A minibinder against bacterial thioredoxin peroxidase

The starting design was a 67-residue minibinder that laid two helices, and the long loop between them, against a bacterial thioredoxin peroxidase.

Starting design: DEREEIRREIERLLRFLASVRNEPFEEPRDAGAPADSEWSPAFQREDRANLIAQIERLAARLMRRLQ

Target: MLKKGSIAPDFELKATPDQNIKLKDFLGKNVILAFYPADWSPVCSDQMALYNEMLKYFTKHNAQIFGVSVDSSWCHLAFQQDRKLHFPLLADFEPKGEISKAYGVYDEEAGESKRALFVIDKEGKIAWSYLSPKGINPGADGILDALEELK

Modelled complex:
Amino acid sequence: MLKKGSIAPDFELKATPDQNIKLKDFLGKNVILAFYPADWSPVCSDQMALYNEMLKYFTKHNAQIFGVSVDSSWCHLAFQQDRKLHFPLLADFEPKGEISKAYGVYDEEAGESKRALFVIDKEGKIAWSYLSPKGINPGADGILDALEELK
Amino acid sequence: DEREEIRREIERLLRFLASVRNEPFEEPRDAGAPADSEWSPAFQREDRANLIAQIERLAARLMRRLQ
């Protein structure tokens, strides 16, 4: 996986079926990328619910969070609506896992993203990254520590 | 004021914690699911405990900022 000090690979991914997000448009802000295997799984659901509760904290640190999985934008839209998530879930769908591979967090055997976190600073450099053990919700402690150091 | 906002964040986290503690576990799609499956009861219990601990640590982190 990519480490602190690397330039974060740029991307343009669907957030909804009708809306794209480009990473480069967030220069000047901190960005949190939460790569996860799939919508609807119990672990991913708990992880996303936690981050949803933390949005005001992220905003106070000038940070935008994005979830990233290989699910389609239609699957993400349904998941967001059902779980009342108020941050974008990006579709690393076609080519499948292209962005997960660029960040070094694609699981070739499973055909899904690994559970991994990146904090990208205002200049587009990776300030912190963490690869979670399989099946383990990594939580938010490391994200908070990284954002506070970037102050 | 920043202290008042931190208190509101702590209250929100404590309400979320209560909600998590009361949330029913998801029913397994496969009654014979392996213990390491995310759908197994044992796995869901461990994942719930991890989430609870994370919320508790976050609340404690914010409480320290009120000192």
């Amino acid at each position: 996986m990519l480490k602190k000090g690397s330039i974060a690979p740029d991307f343009e991914l669907k957030a909804t079926p009708d809306q794209n997000i480009k990473l480069k448009d967030f220069l000047g802000k901190n960005v949190i990328l939460a790569f996860y295997p799939a919508d609807w799984s119990p672990v991913c659901s708990d992880q996303m619910a936690l981050y949803n509760e933390m949005l005001k904290y992220f905003t106070k640190h000038n940070a935008q969070i994005f979830g990233v999985s290989v699910d389609s934008s239609w699957c993400h839209l349904a998941f967001q609506q059902d779980r009342k998530l108020h941050f974008p879930l990006l579709a690393d769908f076609e080519p499948k896992g292209e962005i997960s591979k660029a960040y070094g967090v694609y699981d070739e055997e499973a055909g899904e993203s690994k559970r991994a976190l990146f904090v990208i600073d205002k200049e587009g450099k990776i300030a912190w990254s963490y690869l979670s053990p399989k099946g383990i919700n990594p939580g938010a402690d490391g994200i908070l520590d990284a954002l506070e150091e970037l102050k | 004021d920043e202290r008042e906002e931190i208190r509101r964040e702590i209250e929100r986290l404590l309400r979320f914690l209560a909600s998590v503690r009361n949330e029913p576990f998801e029913e397994p799609r496969d009654a014979g699911a392996p213990a390491d499956s995310e759908w197994s009861p044992a796995f869901q219990r461990e994942d719930r405990a991890n989430l609870i601990a994370q919320i508790e640590r976050l609340a404690a982190r914010l409480m320290r900022r009120l000192q």

The binder's first helix set F16 against the target's A49, L50 and E53, and its loop rested on the target's P42 and V43. Its second helix ran from there, past the target's M54, Y57 and L144, to an acidic patch of D141, D145 and E148. All structures and binding changes here were computed predictions, not laboratory observations. Each step mutated the best design so far, the incumbent, and was compared with it.

The first step was R61Y, in the second helix. The arginine lay against the target's L144 and formed salt bridges with D145 and E148. Predicted binding was reduced. The tyrosine made only a hydrogen bond to E148, and binder L58 lost its packing against L144. A neutral ring was probably a poor substitute for a positive charge beside these acids.

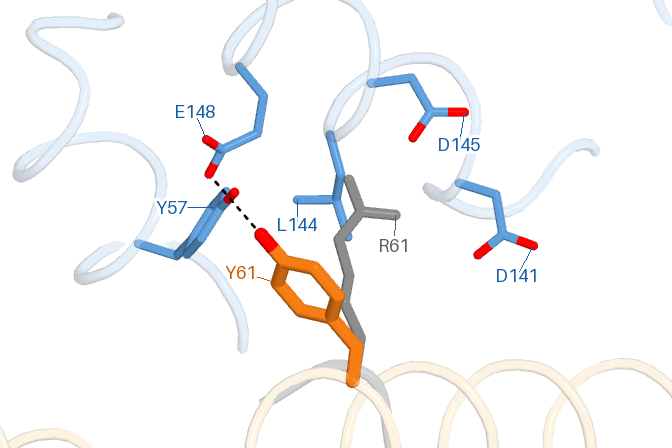
R61Y by target L144, D145 and E148, with the old side chain gray, the new one orange and target residues blue. Dashes in these pictures mark polar contacts in a single prediction; the description keeps to bonds found in a majority of the models.

Step two combined E38Y, W39L and F43L. In the loop, E38 had hydrogen bonds to target S41 and the V43 backbone and a salt bridge with R115, while W39 rested on target P42. F43, in the second helix, covered target V43 and G135. Together, the mutations reduced predicted binding. Y38 kept only packing on P42, and neither leucine held a steady contact. The loss of both polar anchoring and aromatic surface likely mattered, though no single mutation could be blamed.

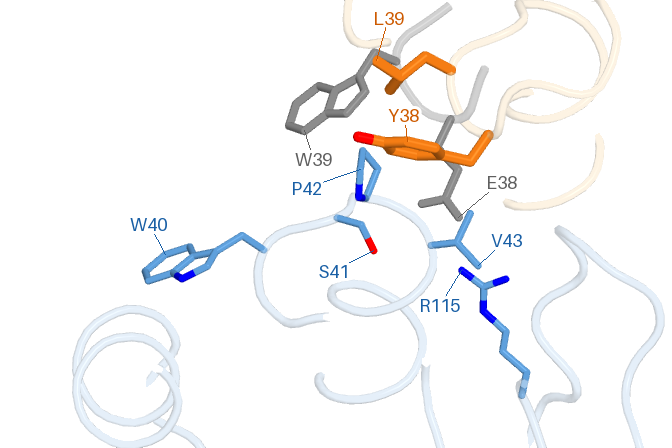
E38Y and W39L with target S41, P42, V43 and R115.

Step three made R12V, F43I and R61V. R12, in the first helix, had a salt bridge and a backbone hydrogen bond with target E53, while F43 lay on target V43 and R61 reached the acidic patch. Predicted binding was greatly reduced, and the binder could not be placed reliably. Shortening three separate contact residues at once may have removed too much support.

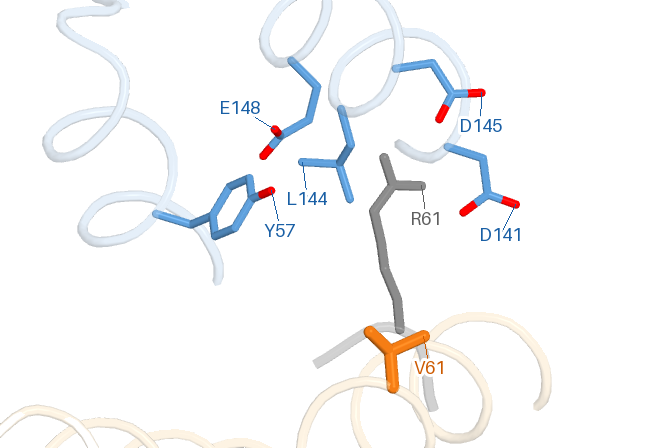
R61V with target D141, L144, D145 and E148.

Step four, E5Y, replaced a first-helix glutamate that only grazed target K60. This left predicted binding essentially unchanged, and the incumbent stayed. The tyrosine did lean on K60, but that contact apparently added little.

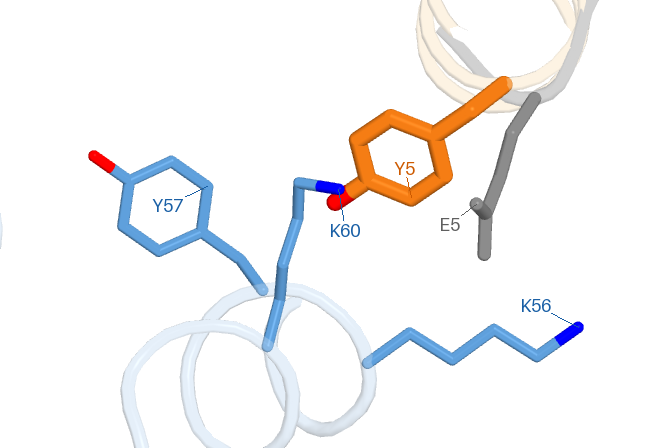
E5Y with target K56, Y57 and K60.

Step five reversed a charge with R12E. The arginine paired with target E53 but also sat near the positive K56. Predicted binding was about unchanged, so arginine remained. The glutamate paired with K56 and sat near E53, plausibly trading one attraction and repulsion for another.

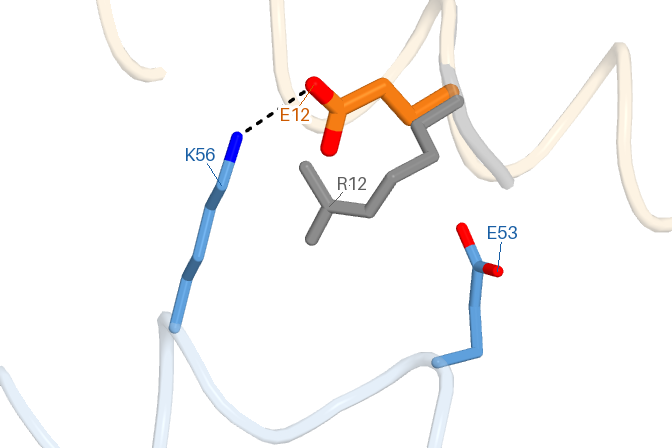
R12E with target E53 and K56.

In step six, E11A shortened a first-helix residue with no lasting target contact. Predicted binding came out unchanged, and the mutation was dropped. Alanine made no steady contact either, as expected for a position outside the interface.

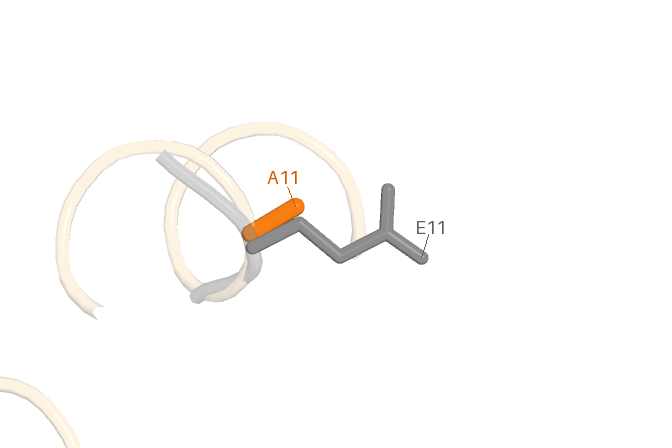
E11A, with no target residue close enough to draw.

Step seven, F43Y, added a hydroxyl to the ring lying on target V43 and G135. With predicted binding roughly unchanged, phenylalanine stayed. The tyrosine kept that packing and hydrogen-bonded to the G135 backbone, while binder L58 lost its packing on target L144. The new bond may only have repaid the cost of taking the hydroxyl out of water.

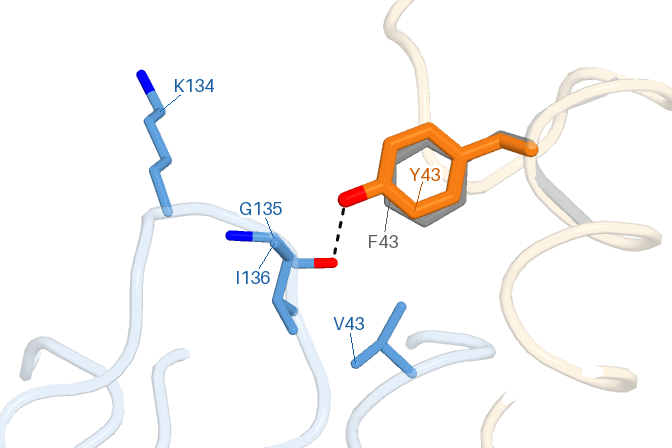
F43Y with target V43, K134, G135 and I136.

Step eight was L62F, late in the second helix, where leucine touched target Y57. Predicted binding was improved, and this became the incumbent. The phenylalanine reached target M54 and L144 as well as Y57, although binder L58 gave up its packing on M54 and L144. The larger ring seemed to span this hydrophobic patch better.

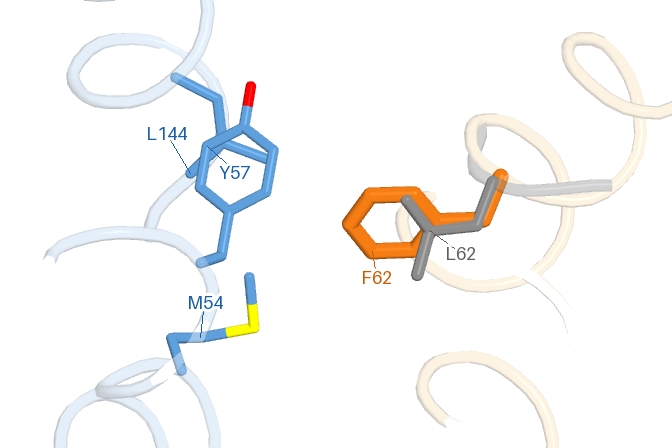
L62F with target M54, Y57 and L144.

Step nine, A35E, put a charge at a loop position that had no regular contact with the target. Predicted binding was unchanged, and alanine was retained. The glutamate found no partner and probably faced solvent.

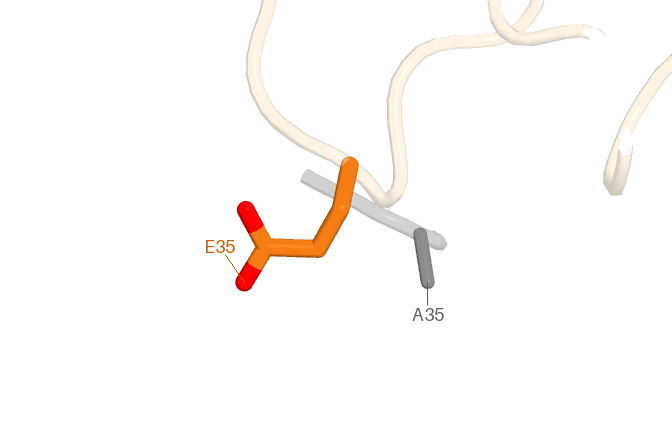
A35E, with no target residue within drawing range.

Step ten joined L13F, F62D and R65K. Binder L13 just brushed target M54, R65 just brushed target Y57, and F62 covered the hydrophobic patch. Predicted binding was sharply reduced, and no dependable arrangement of the complex emerged. A carboxylate is costly to bury against nonpolar side chains, which made F62D a likely cause, but this step did not isolate it.

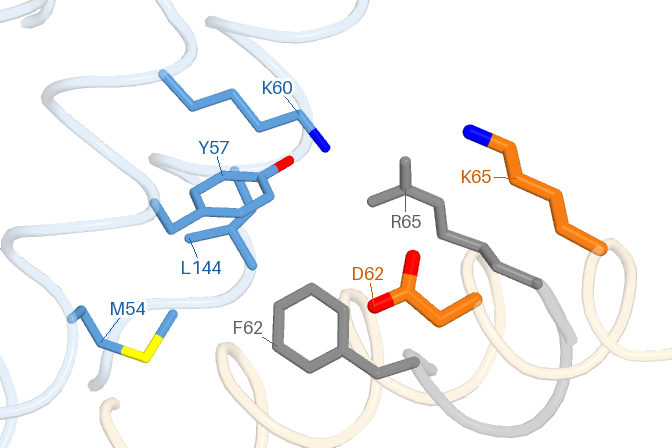
F62D and R65K, laid onto the earlier design's pose, with target M54, Y57, K60 and L144.

Step eleven made R65K alone, replacing the arginine that skimmed target Y57 near the end of the second helix. Predicted binding was effectively unchanged, and the incumbent held. The lysine formed a salt bridge with target E148, to no evident benefit. Its tolerance here suggested that the previous loss involved L13F, F62D or both.

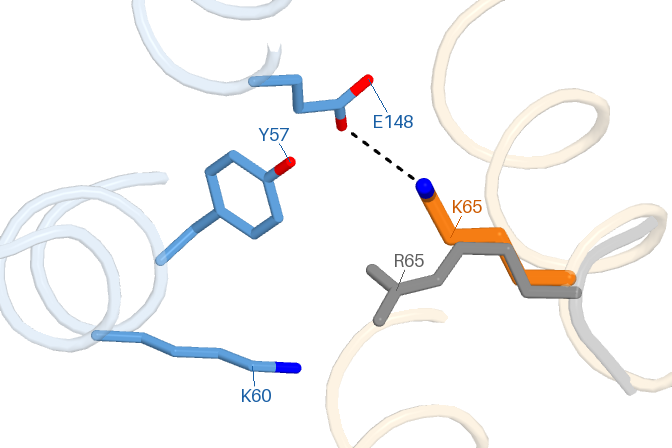
R65K with target Y57, K60 and E148.

Step twelve brought Q44N, N50I and A59I to the second helix. Of the old residues, only N50 had a steady contact, a hydrogen bond to the backbone of target N137. The result was greatly reduced predicted binding. I50 hardly reached N137, N44 settled against target P42, and I59 engaged nothing consistently. The lost hydrogen bond may have contributed, but the contacts did not fully explain so large a drop.

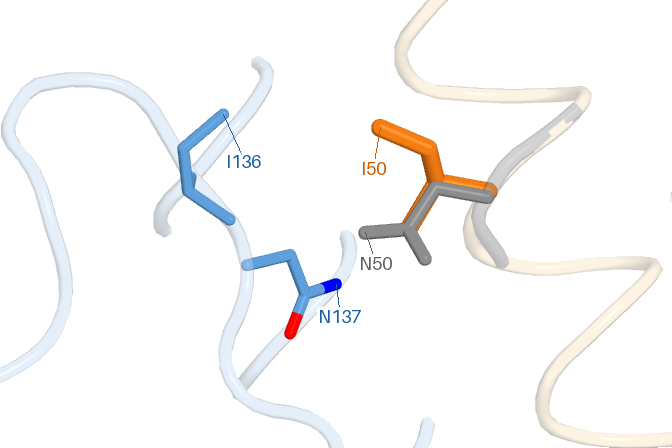
N50I with target I136 and N137.

Step thirteen, L58F, enlarged a second-helix residue in light contact with target L50, M54, A140, D141 and L144. It reduced predicted binding. The ring pressed on target M54, Y57 and L144, and binder R12 and R57 gained contacts with target E53 and D141, respectively, but binder F62 lost M54. The two rings, a helical turn apart, probably competed for one patch.

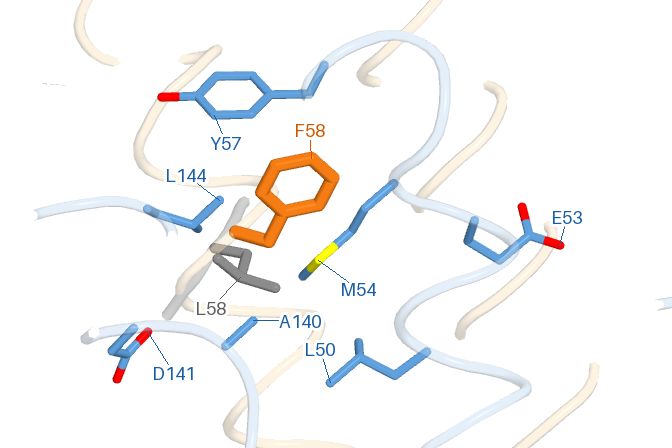
L58F with target L50, M54, Y57 and L144.

Step fourteen combined E9L in the first helix with D47T and Q54L in the second. E9 scarcely touched target K56 and Y57. D47 lay on target V43, near the negative D46, and Q54 hydrogen-bonded to the target's N137 backbone and rested on G139. Predicted binding was improved, and all three mutations entered the incumbent. L9 packed against target M54 and Y57, T47 kept V43 without the charge repulsion, and L54 lay across N137 and G139. Binder R12 also gained packing and a salt bridge with target E53, and binder L58 settled on target L50. Added nonpolar contact and relief of repulsion were both plausible reasons, but their shares could not be separated.

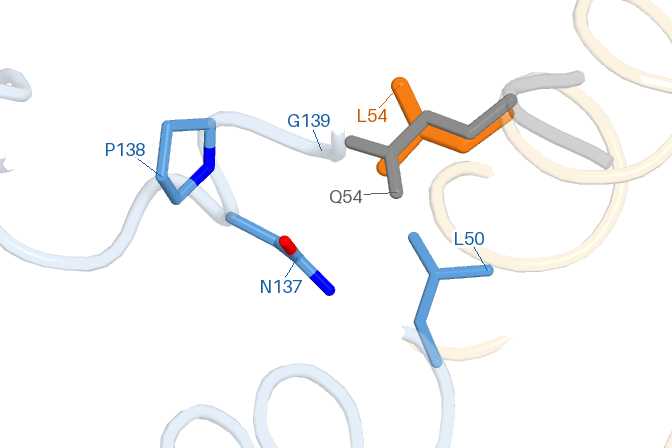
Q54L with target L50, N137, P138 and G139.

Step fifteen tried R65K in this new setting, where the arginine had a hydrogen bond to target Y57 and a salt bridge with E148. Predicted binding was about unchanged, and arginine was kept. Lysine preserved only the salt bridge, suggesting that the hydrogen bond counted for little.

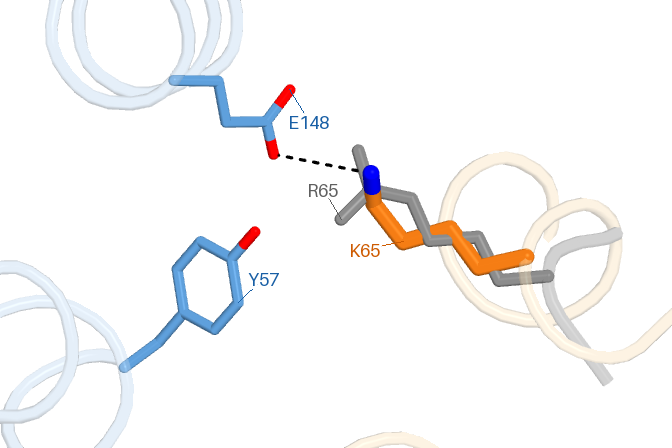
R65K with target Y57 and E148.

Step sixteen, G32P, replaced a loop glycine that lacked any steady target contact. Predicted binding remained unchanged, and the mutation was not carried forward. Proline also stayed clear of the target, and any stiffening of the loop brought no apparent gain.

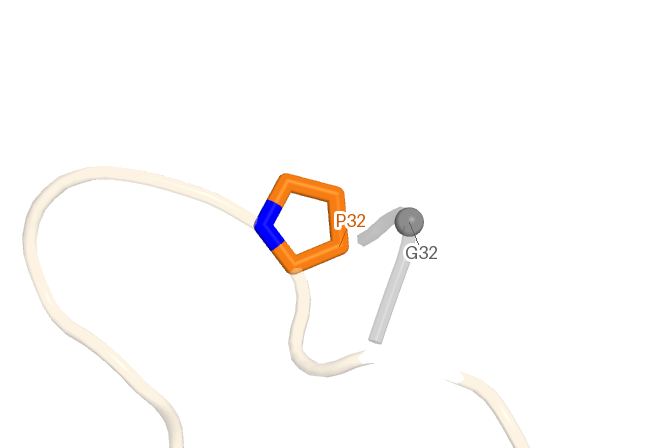
G32P, with the old binder laid onto the new pose and no target residue near enough to draw.

The best design overall carried E9L, D47T, Q54L and L62F. Its predicted binding was greatly improved over the start, and its interface was modelled with confidence.

Final design: DEREEIRRLIERLLRFLASVRNEPFEEPRDAGAPADSEWSPAFQRETRANLIALIERLAARFMRRLQ

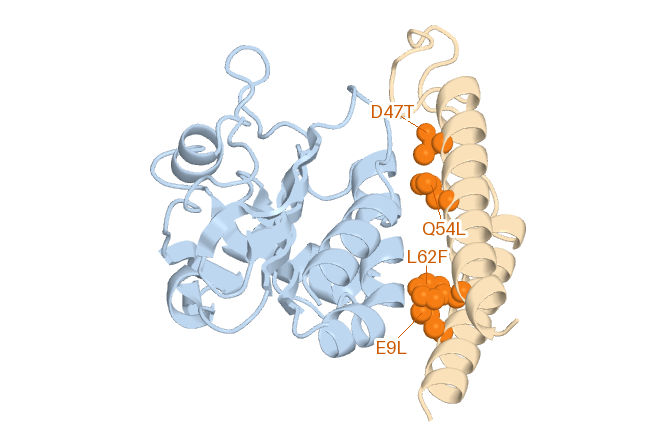
The final complex, with the target pale blue, the binder pale orange and side chains that differ from the start as orange spheres.

For this target, the predictions favored nonpolar cover over its M54, Y57 and L144, most clearly from phenylalanine at binder position 62, with leucine rather than a second ring at 58. As a group, they favored leucines at binder positions 9 and 54 and a neutral threonine at 47, beside target D46. The acidic patch was better served by arginine than tyrosine at binder position 61. The best design also kept E38, W39 and an aromatic ring at 43 around target P42 and V43, along with N50 and the untested F16.

The predictions were indifferent to the single mutations tried at binder positions 5, 11, 12, 32, 35 and 65. They went against combinations that stripped the contacts around target P42 and V43, shortened several contact residues together, included isoleucine at binder position 50, or put an acid against the hydrophobic patch.